User: The target is an antitoxin Xre/MbcA/ParS-like toxin-binding domain-containing protein from Virgisporangium.

Target sequence: MTLLGEPGAATTEQPALTAVRDECVAALGTDLVAYLLGAGSVSDLRTWRMGEALATRAGELRLRAAHAVLSQFKDTEHARAWLRRPNADLDGQPPASALRVATTWRGVVPVIEAAELPT

Starting minibinder: MSKELLELFKFSKRILKRLLKRAEEEAKKKGGKEGRKEILKTIETILSFIIIAFEMVIEEIEEEEKEKKKKKK

Folding the sequences together gives this model.
Amino acid sequence: MTLLGEPGAATTEQPALTAVRDECVAALGTDLVAYLLGAGSVSDLRTWRMGEALATRAGELRLRAAHAVLSQFKDTEHARAWLRRPNADLDGQPPASALRVATTWRGVVPVIEAAELPT
Amino acid sequence: MSKELLELFKFSKRILKRLLKRAEEEAKKKGGKEGRKEILKTIETILSFIIIAFEMVIEEIEEEEKEKKKKKK
Repeated sequence: MTLLGEPGAATTEQPALTAVRDECVAALGTDLVAYLLGAGSVSDLRTWRMGEALATRAGELRLRAAHAVLSQFKDTEHARAWLRRPNADLDGQPPASALRVATTWRGVVPVIEAAELPT
Repeated sequence: MSKELLELFKFSKRILKRLLKRAEEEAKKKGGKEGRKEILKTIETILSFIIIAFEMVIEEIEEEEKEKKKKKK
């Protein structure tokens, strides 16, 4: 028996953005994900929406970079701490802060490369 | 434009070579099948990012072509 809600359309060349969002939120928490997407610069919280941020190229880029960073850690607590901690390879910026201001792939690449996995 | 492409290719080469080397190392370990699967998932995630980065560069090239056509008028 086949459920109607799962059409089996494995046509995506990359993970759907909503699946990436859900994975990042589960691992990093809503607050950290919202922060790296640009939240917290708006005094009225009801005017900022994660879905609208993710509809932009910059938002998609930031989320996929955060996902790439997360994938390099075996421990989600370590990944969260790393994203919040000032990083010498990023001129003292926390990695989440560096992602939050990036508008092009050039802005996020240093963060992806700075992410080291314990081996 | 060609500088941006070169930088993106260099990054792609660098990160993918590192991850493939790690996958190779994991395959040599006892029980390394699971570790290799985790690294392959990381490679998949990195490839997703690389595709988006290439799409942005392609869009920039297309925008520059539009601006050139506007200046001919």

Advisor: Every structure and change in binding described here is a computational model's prediction, not an observation.

User: The first trial is E4Q+E38I+E55V. The binder's Glu4 rests against the target's Trp105 and Arg106, Glu38 grazes its Lys74, and Glu55 forms a salt bridge with its Arg57. What happens?

Advisor: The design is more likely to bind, by the model, and becomes the baseline. Gln4 hydrogen-bonds to Trp105, Ile38 packs against Lys74, and Val55 has no lasting contact. The new contacts may outweigh the lost salt bridge, but no single mutation can take the credit.

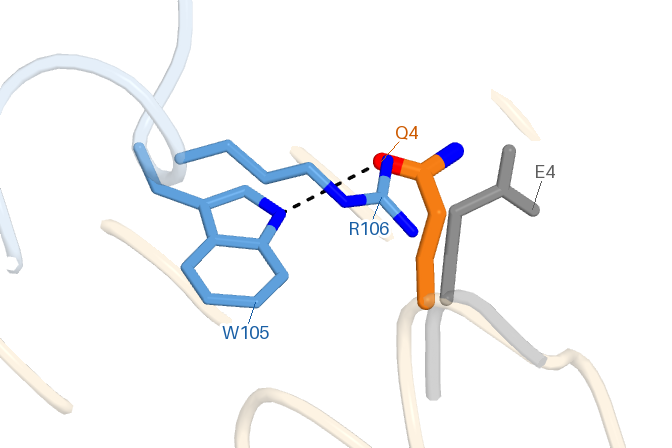
E4Q beside the target's Trp105 and Arg106, with the old side chain gray, the new one orange and target residues blue. Each close-up shows one of several predicted models, with close polar atoms joined by dashes; a bond that most other predictions lack is treated as absent in the text.

User: What about E7Q+F49M+V57I? The binder's Glu7 pairs with the target's Arg106, and both Glu7 and Val57 touch its Trp105. Phe49 sits among the target's Leu61, Arg64, Val108, Val109 and Ile112.

Advisor: The model finds binding far less likely, so the baseline stays. Met49 reaches the target's Ala65 but loses both valines, Gln7 trades the salt bridge for a hydrogen bond, and Ile57 only brushes Trp105. Methionine may fill this hydrophobic pocket less well than a ring, though the effects are mixed together.

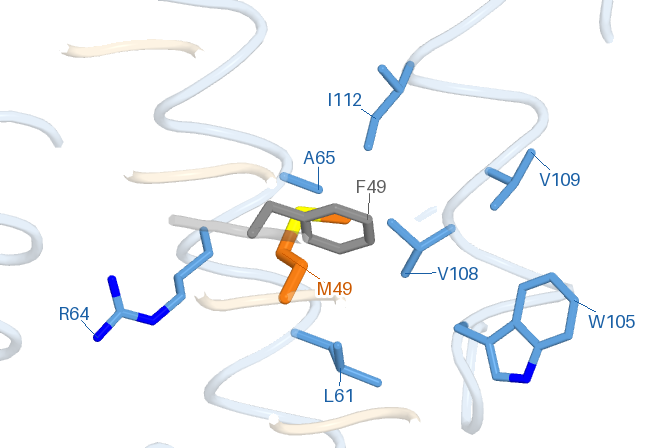
F49M among the target's Leu61, Val108, Val109 and Ile112.

User: And Q4G, where the binder's Gln4 hydrogen-bonds to the target's Trp105?

Advisor: That is less likely to bind, by the model, and is dropped. Gly4 scarcely meets Trp105 or Arg106. Losing the hydrogen bond probably matters, and glycine also tends to loosen a helix.

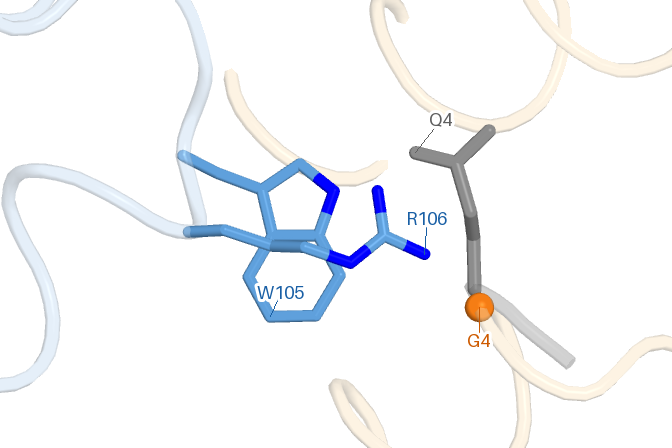
Q4G near the target's Trp105 and Arg106.

User: Next is T42Y+M56Q+V57W. The binder's Thr42 hydrogen-bonds to the target's Ser71 and touches its Gln72. Met56 lies against the target's Arg57, Glu60 and Leu61, and Val57 against its Trp105.

Advisor: Predicted binding becomes much less likely, and the baseline holds. The binder shifts: Tyr42 touches Ser71 without hydrogen bonds, Trp57 finds no stable partner, and Gln56 bonds to the target backbone at Thr103 and Trp105. The larger rings may not suit the original pose.

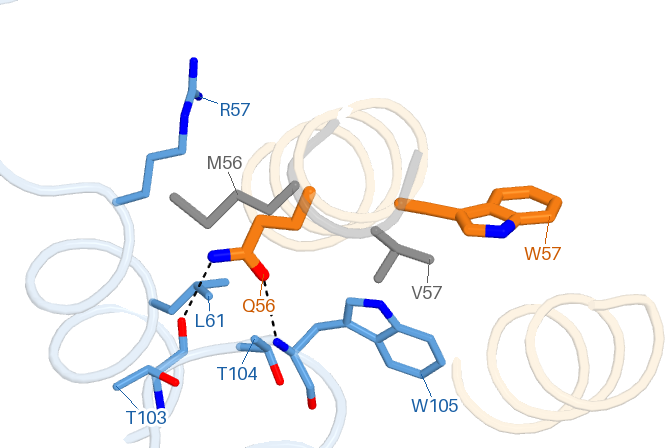
M56Q and V57W near the target's Leu61, Thr103 and Trp105, with the old binder overlaid on the new pose.

User: How does T45A fare? The binder's Thr45 touches the target's His67 and Ala68 and hydrogen-bonds to its Ser71.

Advisor: By the model it is more likely to bind, and it becomes the baseline. Ala45 keeps His67 and Ala68 but gives up Ser71. The binder's Ile46 now reaches Ala68 and its Lys41 pairs with the target's Glu23, although its Arg18 and Arg22 lose salt bridges. A small, helix-favoring residue may let the helices sit together more comfortably.

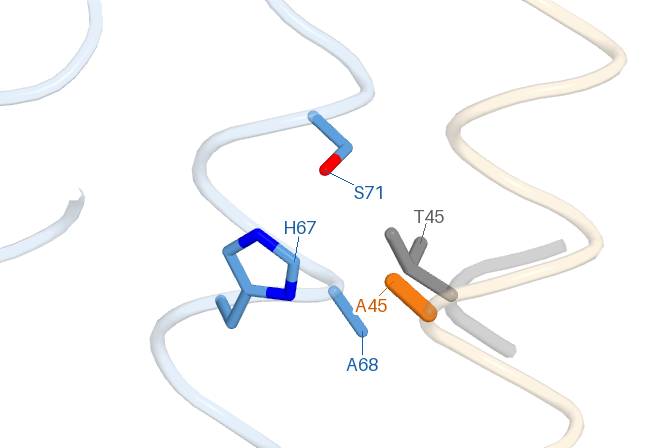
T45A facing the target's His67, Ala68 and Ser71.

User: What does A53M do? The binder's Ala53 packs against the target's Trp105.

Advisor: It makes binding far less likely in the model, so alanine stays. Met53 still touches Trp105, but the binder's Phe49 no longer does. There is probably too little room here for a long side chain.

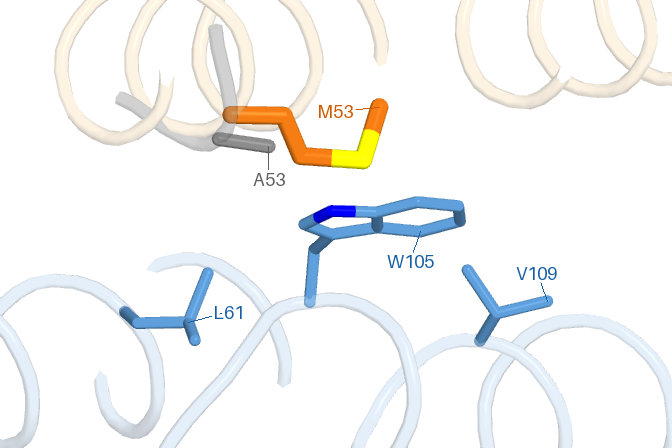
A53M beside the target's Leu61, Trp105 and Val109.

User: And I15D? The binder's Ile15 leans on the target's Glu116.

Advisor: The model rates it much less likely to bind and cannot place the binder reliably, so it is discarded. Aspartate would remove a hydrophobic surface and bring negative charge near Glu116, and either could be costly.

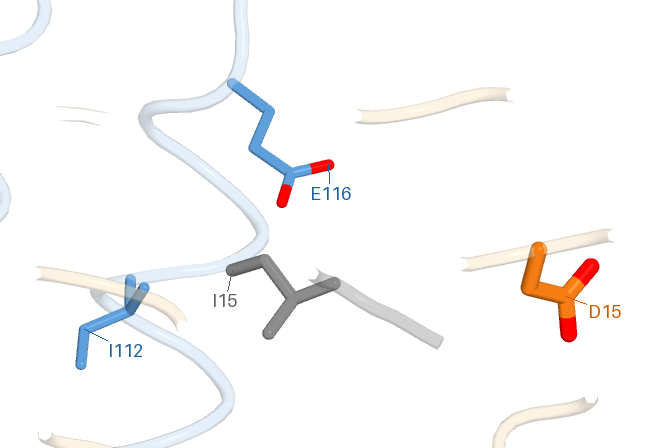
I15D near the target's Ile112 and Glu116, with the variant overlaid on the earlier pose.

User: Consider E7R. The binder's Glu7 touches the target's Trp105 and forms a salt bridge with its Arg106.

Advisor: Binding is less likely, by the model, and Glu7 remains. Arg7 keeps the Trp105 contact, but the salt bridge goes, as does the hydrogen bond from the binder's Gln4. Placing a positive charge beside Arg106 is the likely problem.

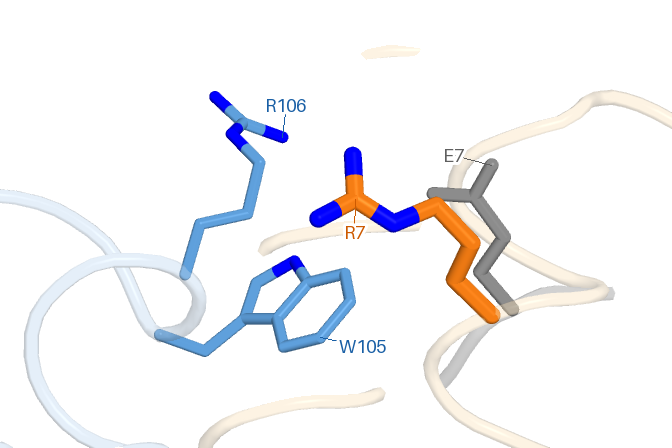
E7R next to the target's Trp105 and Arg106.

User: What about E7W+I51L+I52Y? The binder's Glu7 has those same partners, Ile51 touches the target's Gln14, and Ile52 packs against its Arg57, Glu60 and Leu61.

Advisor: This variant is far less likely to bind, by the model, and is set aside. No dependable pose emerges. Tryptophan cannot keep the salt bridge and tyrosine may crowd the target's helix, but the cause is unresolved.

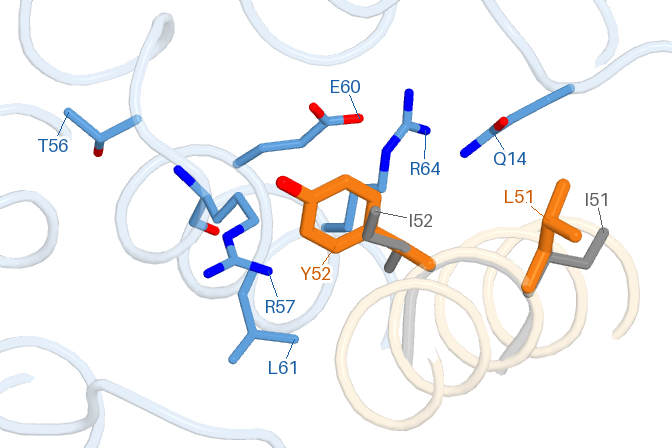
I52Y and I51L near the target's Gln14, Arg57, Glu60 and Leu61.

User: The next trial is S48N+I58L+K70R. The binder's Ser48 touches the target's Arg64, while Ile58 and Lys70 make no lasting contact.

Advisor: The model finds it about as likely to bind as the baseline, which is kept. Asn48 still touches Arg64, and Leu58 and Arg70 stay clear of the target. These mild substitutions seem to leave the interface largely intact.

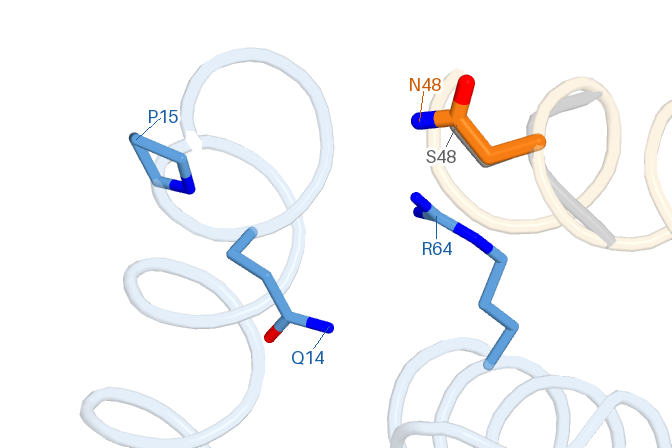
S48N near the target's Gln14, Pro15 and Arg64.

User: And I15S+I51H+I52D? These binder isoleucines touch, in order, the target's Glu116, its Gln14, and its Arg57, Glu60 and Leu61.

Advisor: The predicted likelihood of binding falls sharply, with no trustworthy pose, so all are dropped. Polar replacements probably strip away packing and may weaken the binder's own fold. Asp52 would also sit near the negative Glu60.

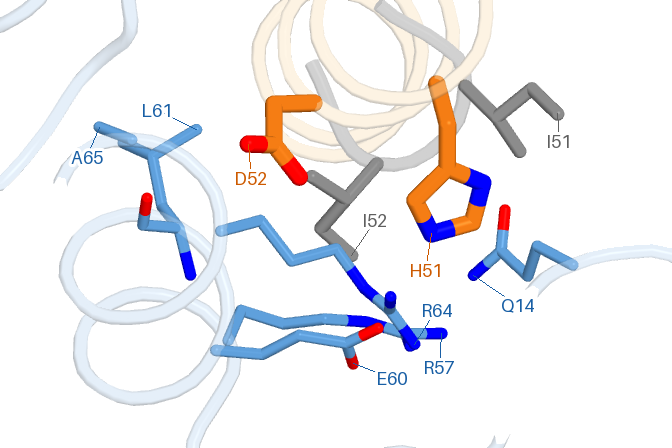
I52D and I51H near the target's Gln14, Glu60 and Leu61, with the variant overlaid on the earlier pose.

User: What of S48E, again at the binder's serine beside the target's Arg64?

Advisor: Its chance of binding is essentially unchanged in the model, and Ser48 stays. Glu48 adds a salt bridge to Arg64. Such a pair may gain little because both charges must give up favorable contact with water.

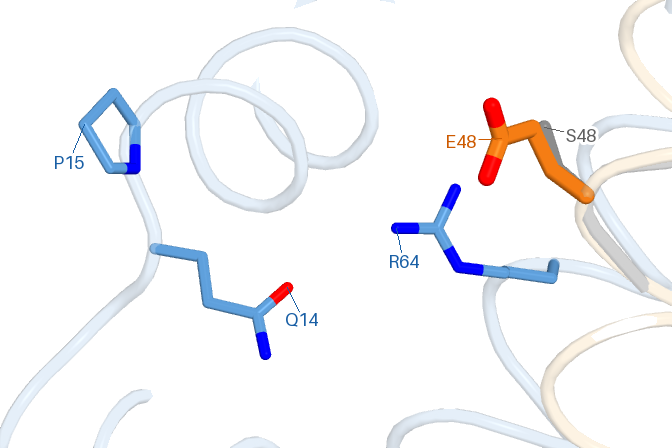
S48E near the target's Gln14, Pro15 and Arg64.

User: How about F49Y? The binder's Phe49 now contacts the target's Leu61, Arg64, Ala65, Trp105, Val108, Val109 and Ile112.

Advisor: By the model, it is much less likely to bind, so phenylalanine stays. Tyr49 hydrogen-bonds to the backbone of Trp105 but loses Arg64 and Val109. The pocket appears too snug and hydrophobic for an added hydroxyl, even one that finds a partner.

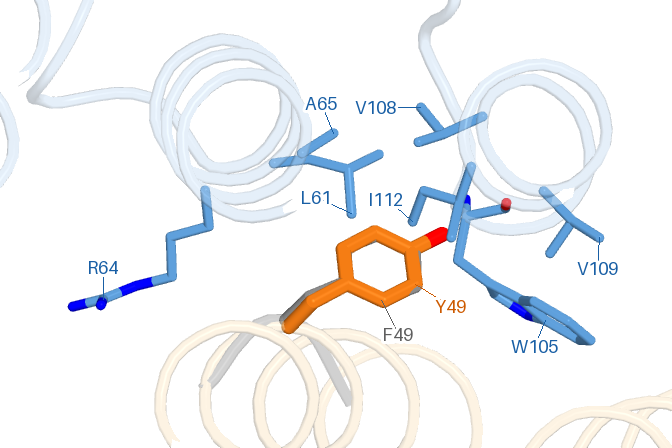
F49Y among the target's Leu61, Ala65, Trp105, Val109 and Ile112.

User: Next is S48N+I51D+E59D. The binder's Ser48 touches the target's Arg64, Ile51 touches its Gln14, and Glu59 pairs with its Arg57.

Advisor: Binding is far less likely in the model, the pose is uncertain, and the baseline stands. Since Asn48 is tolerated in another trial, suspicion falls on Asp51, which replaces a hydrophobic residue, or Asp59, which may be too short to reach Arg57.

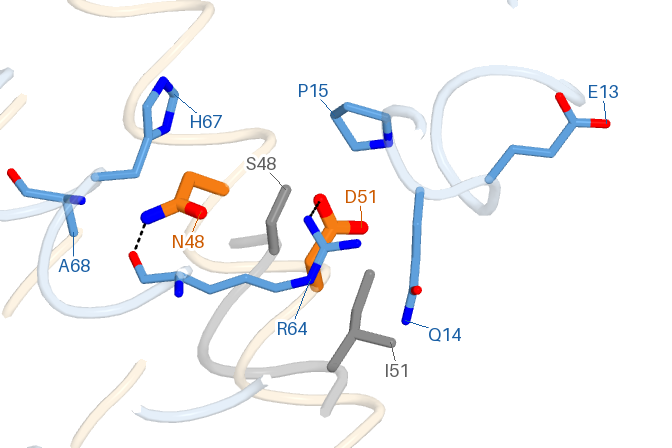
S48N and I51D near the target's Gln14, Pro15 and Arg64.

User: And I15N, at the binder's isoleucine that rests on the target's Glu116?

Advisor: The model makes this far less likely to bind, and Ile15 is retained. Asn15 hydrogen-bonds to the target's Glu113 instead of packing on Glu116. Neutral asparagine and charged aspartate both fare badly, which points to the loss of hydrophobic bulk more than to charge alone.

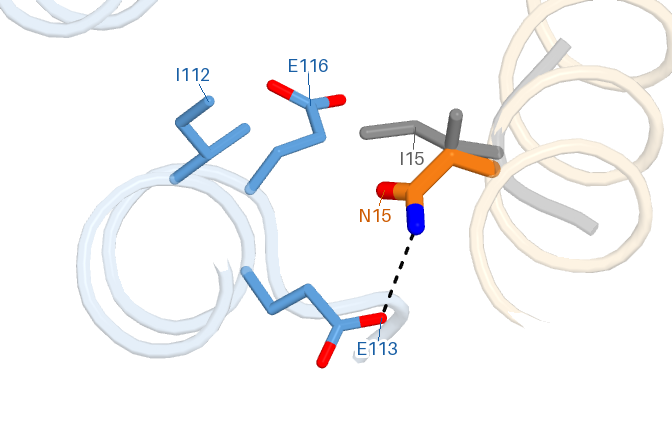
I15N near the target's Ile112, Glu113 and Glu116.

User: What about Q4L+K29R+E44N? The binder's Gln4 touches and hydrogen-bonds to the target's Trp105, Lys29 lies in a loop without a steady partner, and Glu44 touches the target's Pro15.

Advisor: These leave binding much less likely, by the model, and are not kept. Leu4 packs against Trp105 and Arg106 without the hydrogen bond, Asn44 loses Pro15, and Arg29 stays unpaired. The result fits a role for that bond, as with Q4G, but Asn44 could also contribute.

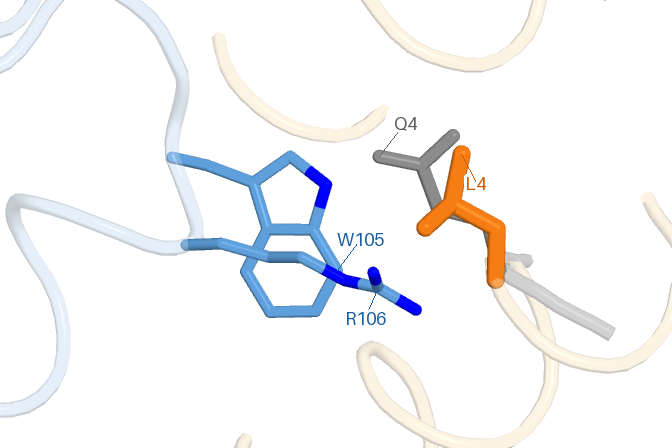
Q4L beside the target's Trp105 and Arg106.

User: How does R18T fare? The binder's Arg18 currently forms a salt bridge with the target's Glu116.

Advisor: It is more likely to bind, by the model, and becomes the baseline. Thr18 makes no lasting contact, while the binder's Arg14 picks up Glu116. Perhaps the arginines compete for that partner. The binder's Phe49 and Ala53 also lose touch with the target's Trp105, so the contacts explain the gain only partly.

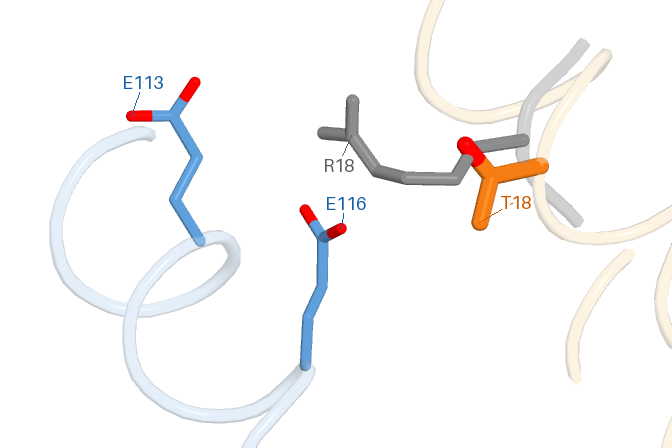
R18T near the target's Glu113 and Glu116.

User: And K41F? The binder's Lys41 forms a salt bridge with the target's Glu23.

Advisor: The model considers binding less likely, so lysine stays. Phe41 packs against the target's His67, Leu70 and Ser71, but the binder's Thr42 loses its backbone hydrogen bond and packing with Ser71. The ring seems to displace a useful neighbor as well as removing the charge pair.

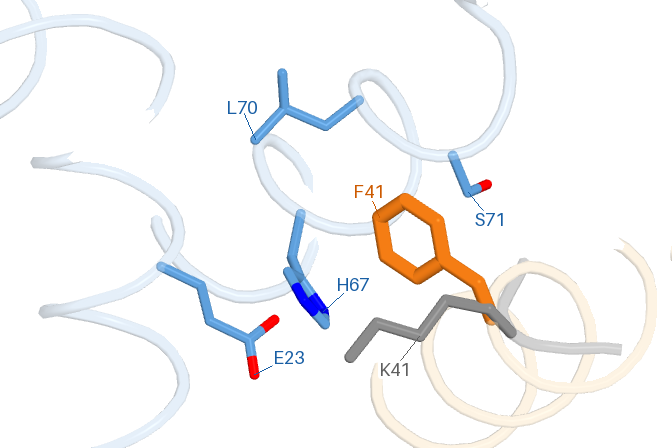
K41F near the target's Glu23, His67, Leu70 and Ser71.

User: What about T18R+K41F+I52L? The binder's Thr18 has no steady partner, Lys41 pairs with the target's Glu23, and Ile52 packs against its Arg57, Glu60 and Leu61.

Advisor: Together they are far less likely to bind, by the model, and the baseline stands. Arg18 regains the target's Glu116, Phe41 just skims its Ser71, and Leu52 trades Arg57 for Arg64. Arg18 and Phe41 are each disfavored in single-mutation trials, so Leu52's share is unclear.

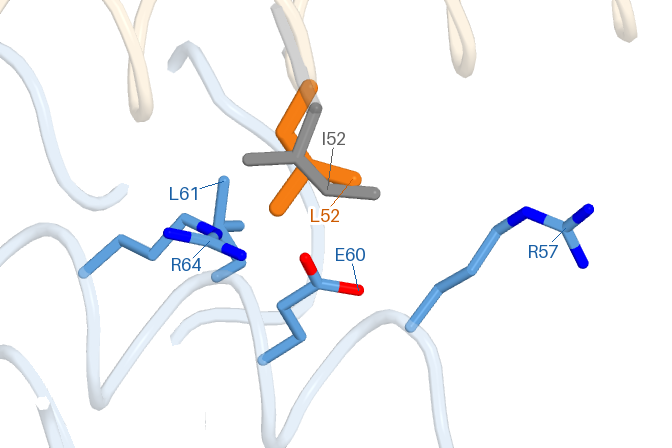
I52L beside the target's Arg57, Glu60, Leu61 and Arg64.

User: Which design is best overall?

Advisor: The one carrying E4Q+R18T+E38I+T45A+E55V. By the model it is far more likely to bind than the starting design, and its interface is predicted with confidence.

Final sequence: MSKQLLELFKFSKRILKTLLKRAEEEAKKKGGKEGRKIILKTIEAILSFIIIAFVMVIEEIEEEEKEKKKKKK

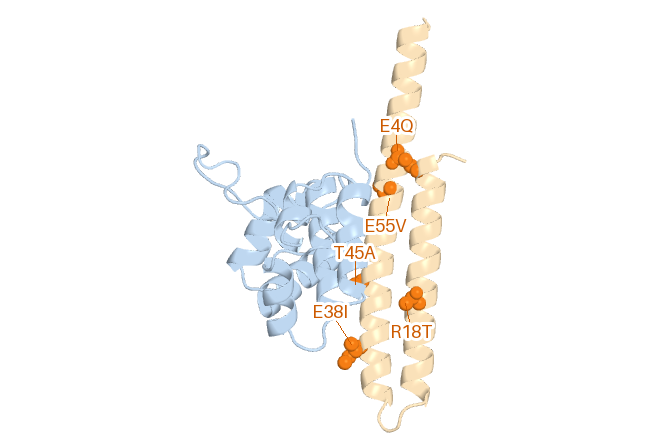
The final complex, with the target pale blue, the binder pale orange and side chains that differ from the start as orange spheres.

User: What does this target want from a binder?

Advisor: The predictions favor a closely fitted hydrophobic center. The binder's Phe49 fills the pocket around the target's Leu61, Ala65, Val108, Val109 and Ile112. Small residues suit binder positions 45, facing the target's His67 and Ala68, and 53, near its Trp105. Position 15 needs a hydrophobic residue such as isoleucine. The binder's Ile51, Ile52 and Met56 look worth keeping too, though they change only in combined trials.

Around that center, the predictions favor particular polar pairs: the binder's Gln4 with the target's Trp105, Glu7 with its Arg106, Arg14 with its Glu113 and Glu116, Lys41 with its Glu23, and Thr42 with its Ser71. The binder's Glu59 also pairs with the target's Arg57, but is not tested alone. Binder position 48 is tolerant, and threonine is preferred to arginine at 18.

The predictions argue against a hydroxyl on the binder's ring at 49, a long side chain at 53, small polar residues at 15, glycine at 4, positive charge at 7 and phenylalanine at 41. Here, an added hydrogen bond or salt bridge does not by itself make predicted binding more likely.